Designing a small helical binder for the enterocin A immunity protein

The enterocin A immunity protein offers a binder a chemically mixed surface. Leucines and aromatic rings lie among amides and charged groups, across helices and loops. The problem is to cover the greasy parts without burying polar groups that have no partner.

Target sequence: MGNAAEEKVLLLLQGIEENLAKEATATKVYSILKSAIIELSAPKIHGLQFKALLHDLLQKINIEIGLNGLKLDDDSQNKWNELEALYFEGLGSWAKSTTLARVLGSQQ

The starting binder has three helices, the first of which makes most of the contacts: SDEEDAEYAYYYFKRLILLYFAYYEEDGEEEDEDDEKRVIRKIIKFFKRLKKEAKDKKIRRILDFLIGELEEALD

Here is the predicted structure of the unmutated complex.
């Protein structure tokens, strides 16, 4: 992930943090996000270290949404979706996988 | 509604699959069938752990469905 994309990710996360700060001061999600922004903002954190920290954050929040029913406001949800789109640009050759397409297109 | 909650969970669990593939993508290397299967095995292990934490029957059913689809991809 390049420096320009990293800067966009941080701006999106800061926007989500700002929205959450207005609604609740003690939520688990706010605490997770606040800690992640501090780590990702550290001057030496770029490239693979940034990707690893961002992956951990994205995983934690997707779990909260899918498993525990986390609800973001509309603005925060839009920012989250844009952030994930930036991360998924890193799929590389996996974007053409027929196996992945089948699993993601499956119906229950 | 229950249908909306299930659809929401299903969408985000599929996003977790994408997260794993994006994380394990190696720059400058071609990915082959063995590399793909290694990532799939990691995802199956992860979803089995999530299932242990899931209390809602609908959520557990969705995880079971996705685990089954991923296991078929390993054949």
């Amino acid at each position: 992930m390049g420096n320009a994309a990293e800067e966009k990710v941080l701006l999106l996360l800061q926007g989500i943090e700002e929205n959450l700060a207005k609604e609740a001061t003690a939520t688990k999600v706010y605490s997770i996000l606040k800690s992640a922004i501090i780590e990702l903002s550290a001057p030496k954190i770029h490239g693979l270290q940034f990707k690893a920290l961002l992956h951990d954050l994205l995983q934690k929040i997707n779990i909260e949404i899918g498993l525990n029913g986390l609800k973001l406001d509309d603005d925060s949800q839009n920012k989250w979706n844009e952030l994930e789109a930036l991360y998924f640009e890193g799929l590389g050759s996996w974007a053409k996988s027929t196996t992945l397409a089948r699993v993601l297109g499956s119906q229950q | 509604s229950d249908e909306e909650d299930a659809e929401y969970a299903y969408y985000y669990f599929k996003r977790l699959i994408l997260l794993y593939f994006a994380y394990y993508e190696e720059d400058g290397e071609e990915e082959d069938e063995d590399d793909e299967k290694r990532v799939i095995r990691k995802i199956i292990k992860f979803f089995k752990r999530l299932k242990k934490e899931a209390k809602d029957k609908k959520i557990r059913r969705i995880l079971d469905f996705l685990i089954g689809e991923l296991e078929e991809a390993l054949d």

The structures and binding effects here come from evaluating computer models of the interface, not from measurement. Each trial changes the best binder so far, called the baseline, and its changes carry forward only if they improve on it.

Is E36L, in the binder's second helix, likely to harm binding? Prediction: yes, likely harmful. E36 rests against target W94 and T99 and hydrogen bonds to target S97 and T99. Leucine keeps only the W94 contact, so losing touch with the two hydroxyl-bearing residues may be the cost.

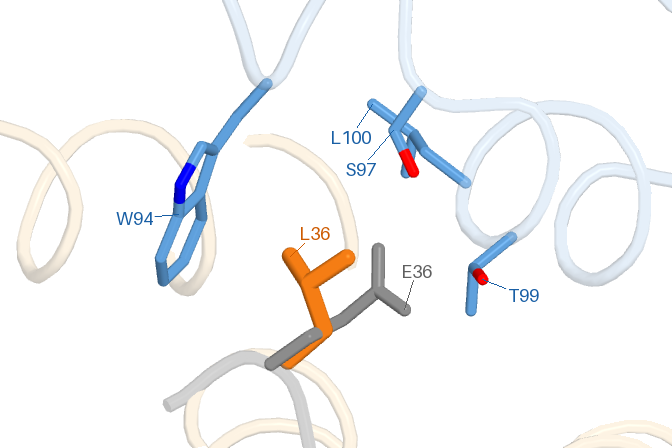
E36L near target W94, S97 and T99, with the old side chain gray, the new one orange and the target blue. Throughout, dashed lines are the polar contacts of just the one model drawn; the text counts only contacts that most of the models share.

Does E36F with L50A, both in the second helix, outperform the baseline? Prediction: no, they perform alike. Phenylalanine cannot make glutamate's hydrogen bonds but lies against target W94, S97 and T99, and alanine still reaches target I63. Ring packing may replace the bonds, though the paired changes could also offset each other.

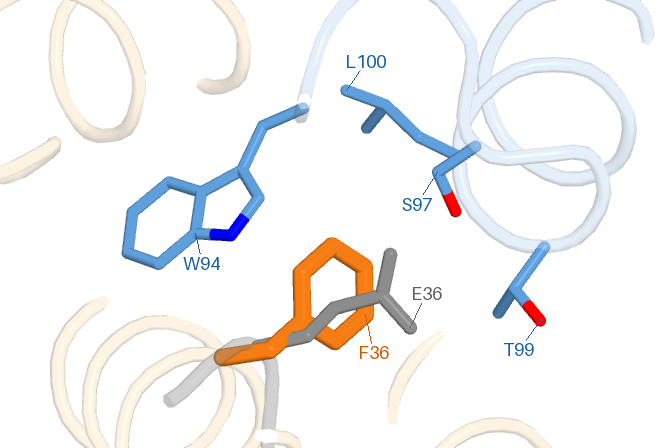
E36F near target W94, S97 and T99.

Is L18Y, in the first helix, a help, a hindrance or neither? Prediction: a hindrance. Tyrosine keeps leucine's contacts with target F88, L91 and L104 and adds L100. A larger ring with a hydroxyl may sit poorly in so nonpolar a patch, and binder Y10 and E36 each lose a hydrogen bond.

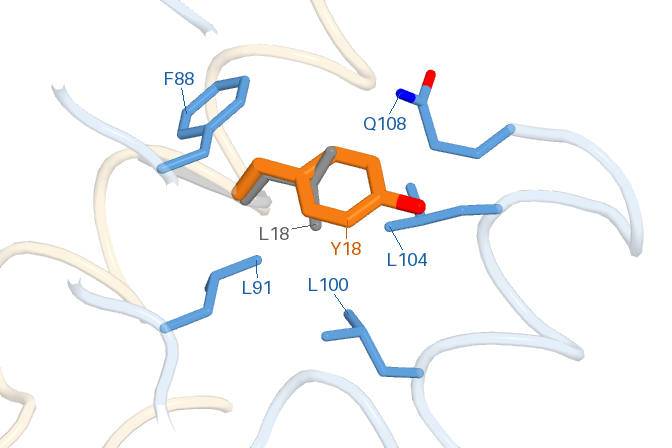
L18Y among target F88, L91, L100 and L104.

How does L19F with E36Y compare with the baseline in affinity? Prediction: it falls far short. L19, in the first helix, normally nestles against target L58, Y87 and F88. The variant has no reliable bound structure, so crowding there is only a guess, and the tyrosine may share the blame.

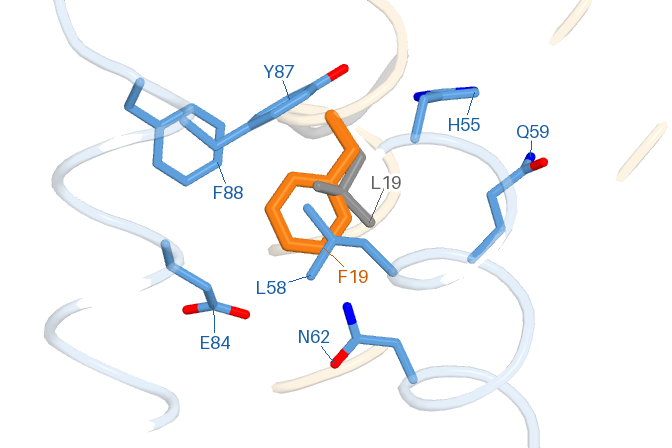
L19F near target L58, Y87 and F88.

Would R15G, Y23I, F65S and A73Q together make the binder better? Prediction: probably not; it looks much worse. Again no trustworthy complex emerges. The changes remove R15's salt bridge to target E84, Y23's ring against target K51, A52 and H55, and F65's ring against target S106 to Q108, while A73 only grazes target T99. Glycine may also weaken the first helix, but the effects cannot be separated.

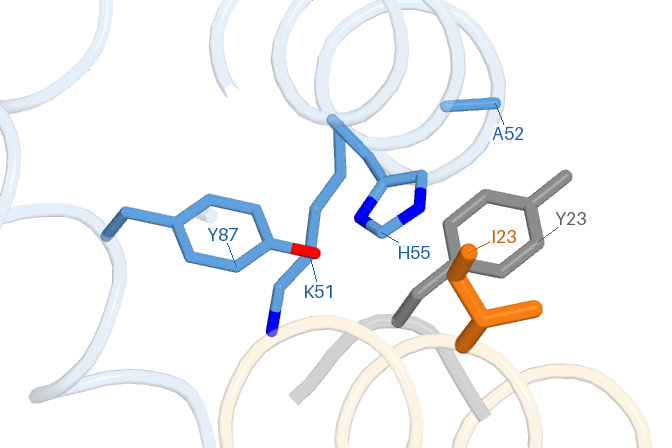
Y23I near target K51, A52, H55 and Y87.

What happens to affinity with E36K and L50Y? Prediction: affinity falls. Tyrosine touches target I63 as leucine does. Lysine, like leucine at position 36, keeps target W94 but loses S97 and T99, a plausible though unisolated cause.

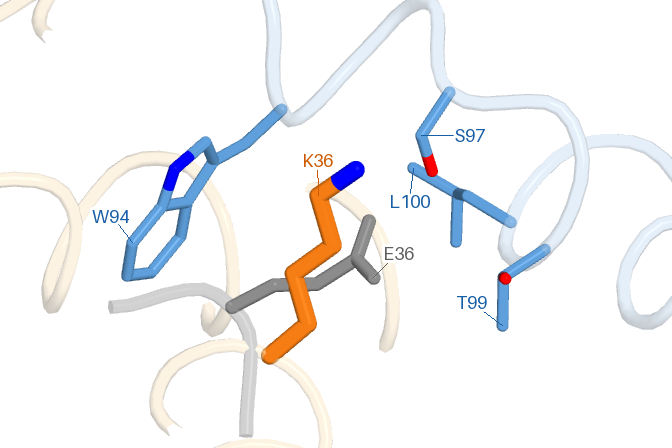
E36K near target W94, S97 and T99.

Are D32Q, D35F, L50Y and I62F together likely to harm binding? Prediction: yes, likely harmful. Position 32 still just brushes target W94, and position 35 still rests on it. Y50 adds target L67, and F62 settles against target Q108. However, binder E25, E31 and E36 all lose their packing on W94, which may outweigh the gains.

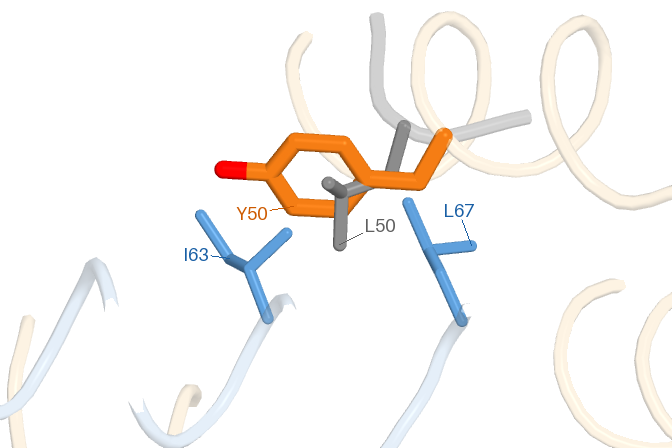
L50Y beside target I63 and L67.

Does Y10F with F21H, both in the first helix, outperform the baseline? Prediction: no, it underperforms. Without its hydroxyl, position 10 trades hydrogen bonds to target S106 for packing along S106 to Q108. The smaller, more polar histidine keeps target L100 but loses both packing and a backbone hydrogen bond with W94. Either loss could matter.

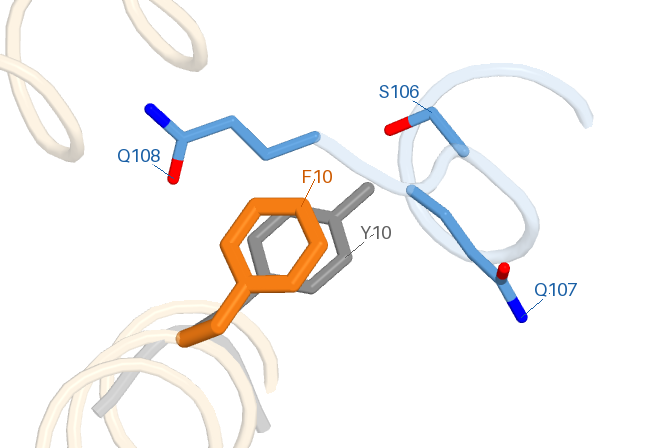
Y10F beside target S106, Q107 and Q108.

What is the verdict on E36Q with L50E? Prediction: a hindrance. Glutamine keeps the target W94 contact and the S97 hydrogen bond but lets go of T99. E50 still meets target I63, placing a charge against a nonpolar side chain, which may add to the cost.

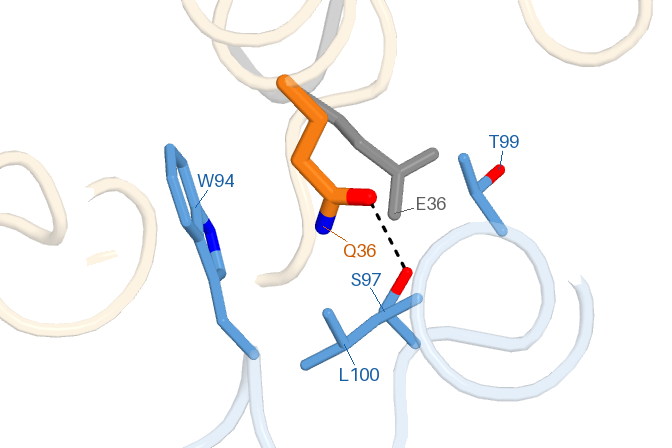
E36Q near target W94, S97 and T99.

How does L19E compare with the baseline in affinity? Prediction: it falls short. Glutamate keeps the contacts with target L58, Y87 and F88 and even hydrogen bonds to N62. But its charge sits among greasy groups and close to target E84, so lost hydration and repulsion probably outweigh the new bond.

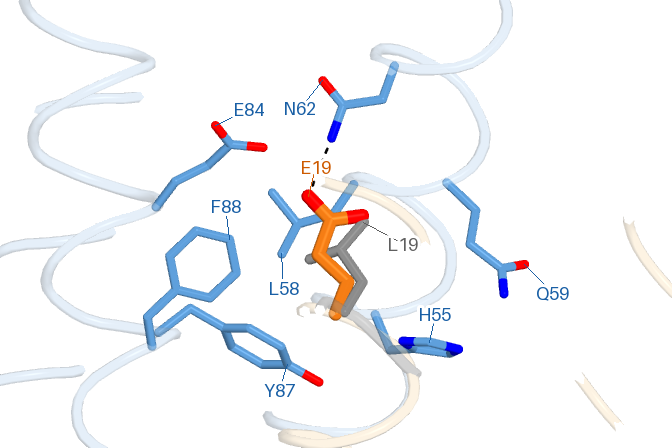
L19E near target L58, N62, E84, Y87 and F88.

Would Y20E, in the first helix, make the binder better? Prediction: probably, yes. Tyrosine hydrogen bonds to target Q59, whereas glutamate bonds to both Q59 and H55. Just one position along from 19, a carboxylate finds polar partners that appear to suit it. Y20E joins the baseline.

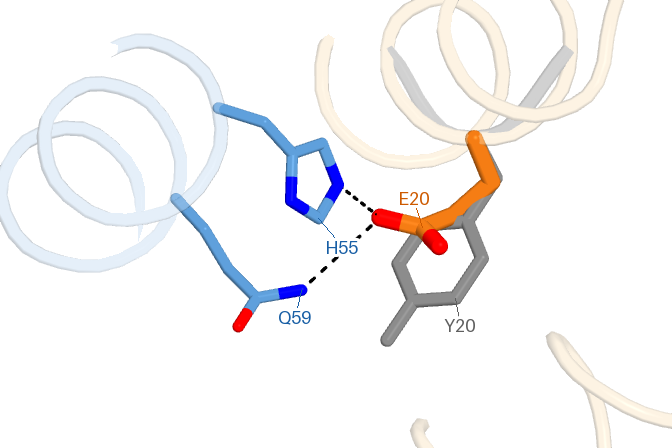
Y20E beside target H55 and Q59.

What happens to affinity with L19V? Prediction: affinity holds steady. Valine loses target Y87 but keeps L58 and F88, suggesting that a smaller nonpolar side chain is enough here. The baseline keeps leucine.

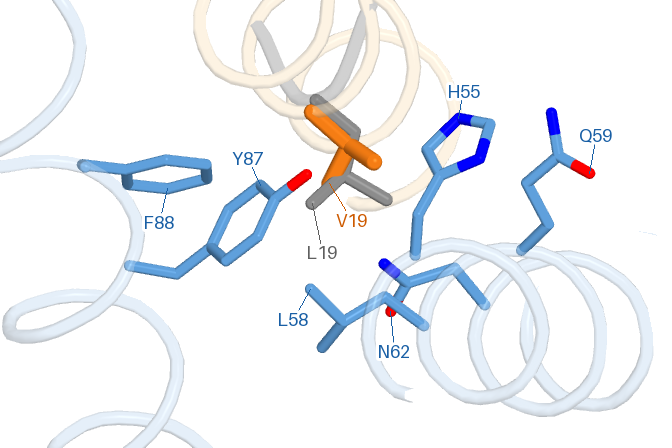
L19V near target L58, Y87 and F88.

Is Y8H, early in the first helix, likely to harm binding? Prediction: no, likely neutral. In the current baseline tyrosine leans on target K71, while histidine leans on I65. One contact seems to replace another, and the change is not kept.

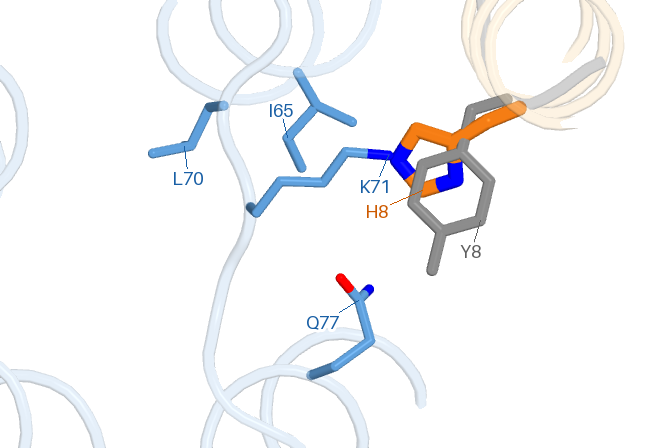
Y8H near target I65 and K71.

Does the variant with Y8H, E31Y, F46L and L50V outperform the baseline? Prediction: yes, by a wide margin. H8 now hydrogen bonds to the backbone of target I65 and L70. In the binder's loop, E31 touches only target W94, while Y31 spreads over S93, W94, K96 and S97 and makes a backbone hydrogen bond with S93. In the second helix, L46 keeps target Q59 but loses I63, and V50 meets both I63 and L67.

The ring's broad coverage of the target loop is an appealing explanation, but no single change can take the credit, and Y8H alone is predicted to be neutral. All four enter the baseline.

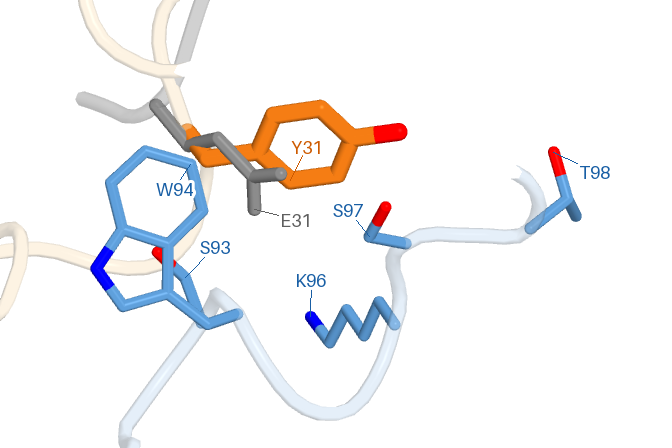
E31Y against target S93, W94, K96 and S97.

Is L16V with L19V a help, a hindrance or neither? Prediction: a help. Position 16 withdraws from target Q59 and I63 but keeps N62, and position 19 again gives up Y87. Meanwhile binder F13, E20 and A22 gain packing on target L67, H55 and F88, respectively. Shorter side chains may let the first helix seat better. The earlier neutral prediction for L19V points toward L16V or the pairing, but it comes from a different baseline. Both changes are kept.

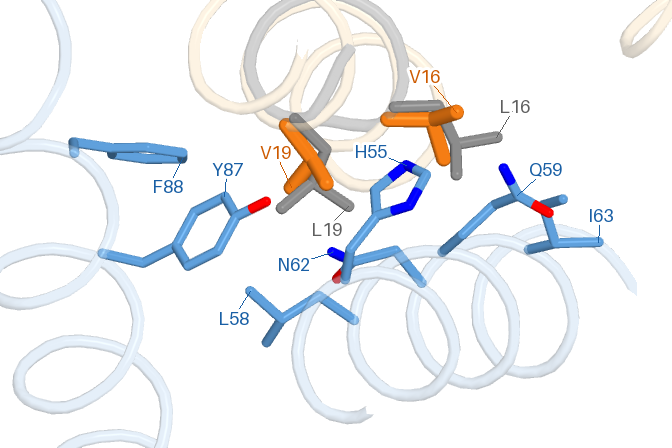
L19V and L16V near target L58, Q59, N62, I63, Y87 and F88.

How does K14R with E36N compare with the baseline in affinity? Prediction: it falls short. Arginine, in the first helix, still rests on target L104 but lacks lysine's hydrogen bonds to the L104 and S106 backbone. The shorter asparagine loses the bond to target S97 and only skims W94. Both changes shed polar contacts, so either may be responsible.

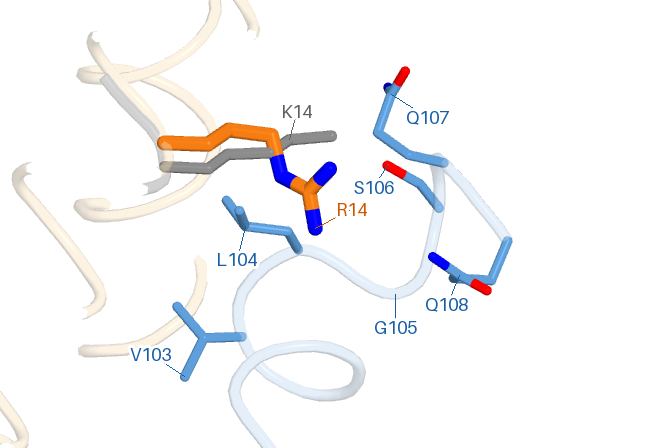
K14R near target L104 and S106.

Would A9K, in the first helix, make the binder better? Prediction: probably not; it looks worse. Alanine hardly touches target G66, whereas lysine presses on G66 and G69. Binder H8 then loses its packing on target I65 and G69, so the long side chain may displace its neighbor.

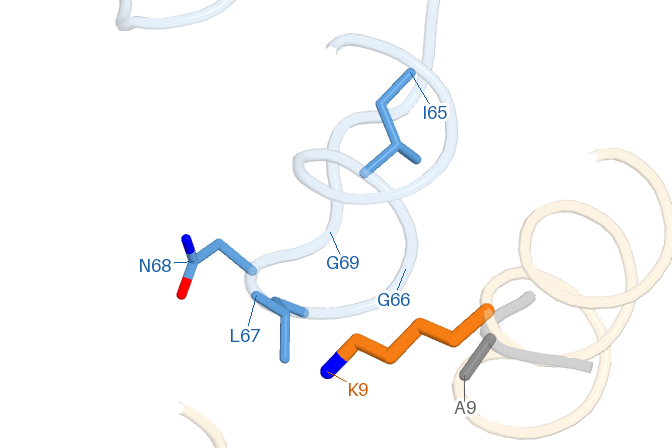
A9K near target G66 and G69.

What happens to affinity with H8Y, Y31E, L46F and V50L? Prediction: affinity falls sharply. This undoes the earlier four-change set while keeping V16 and V19. Y8 retains histidine's contacts, and L50 still meets target I63 and L67. E31, however, loses target S93 and S97, and F46 makes no consistent contact where leucine touches target Q59 and I63. Positions 31 and 46 are the likelier causes, though neither is isolated.

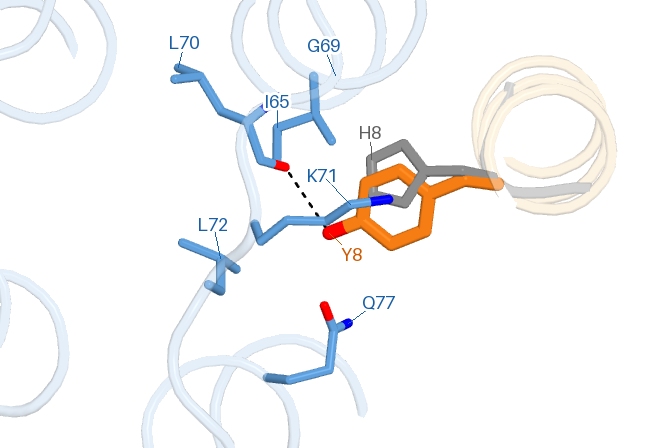
H8Y near target I65, G69, L70 and K71.

The best design carries Y8H, L16V, L19V, Y20E, E31Y, F46L and L50V. It is predicted to bind far better than the start, with a confidently modelled interface: SDEEDAEHAYYYFKRVILVEFAYYEEDGEEYDEDDEKRVIRKIIKLFKRVKKEAKDKKIRRILDFLIGELEEALD

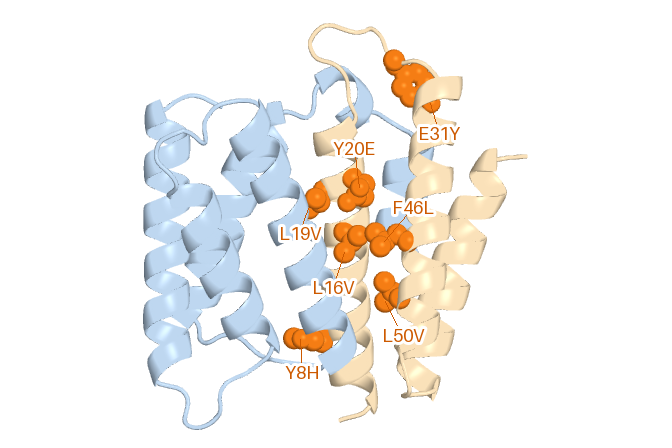
The final complex, with the target pale blue, the binder pale orange and side chains that differ from the start as orange spheres.

For this target, the predictions favor a first helix with compact nonpolar side chains at its center: V16 against target N62, L18 against F88 and L104, and V19 against L58 and F88. Around them go polar groups with partners: binder K14 with the target L104 and S106 backbone, R15 with E84, and E20 with H55 and Q59. Of these, only E20 is tested alone. Binder rings at 10, 21 and 23 cover target Q107, W94 and H55, respectively.

The models also favor H8, Y31, L46 and V50 as a set, with Y31 across the target's W94 loop and the two aliphatic residues against target I63. Glutamate remains the best-supported choice at binder position 36, near target S97. They disfavor a negative charge at 19, tyrosine at 18 and lysine at 9, each predicted to weaken binding even though it adds contacts of its own.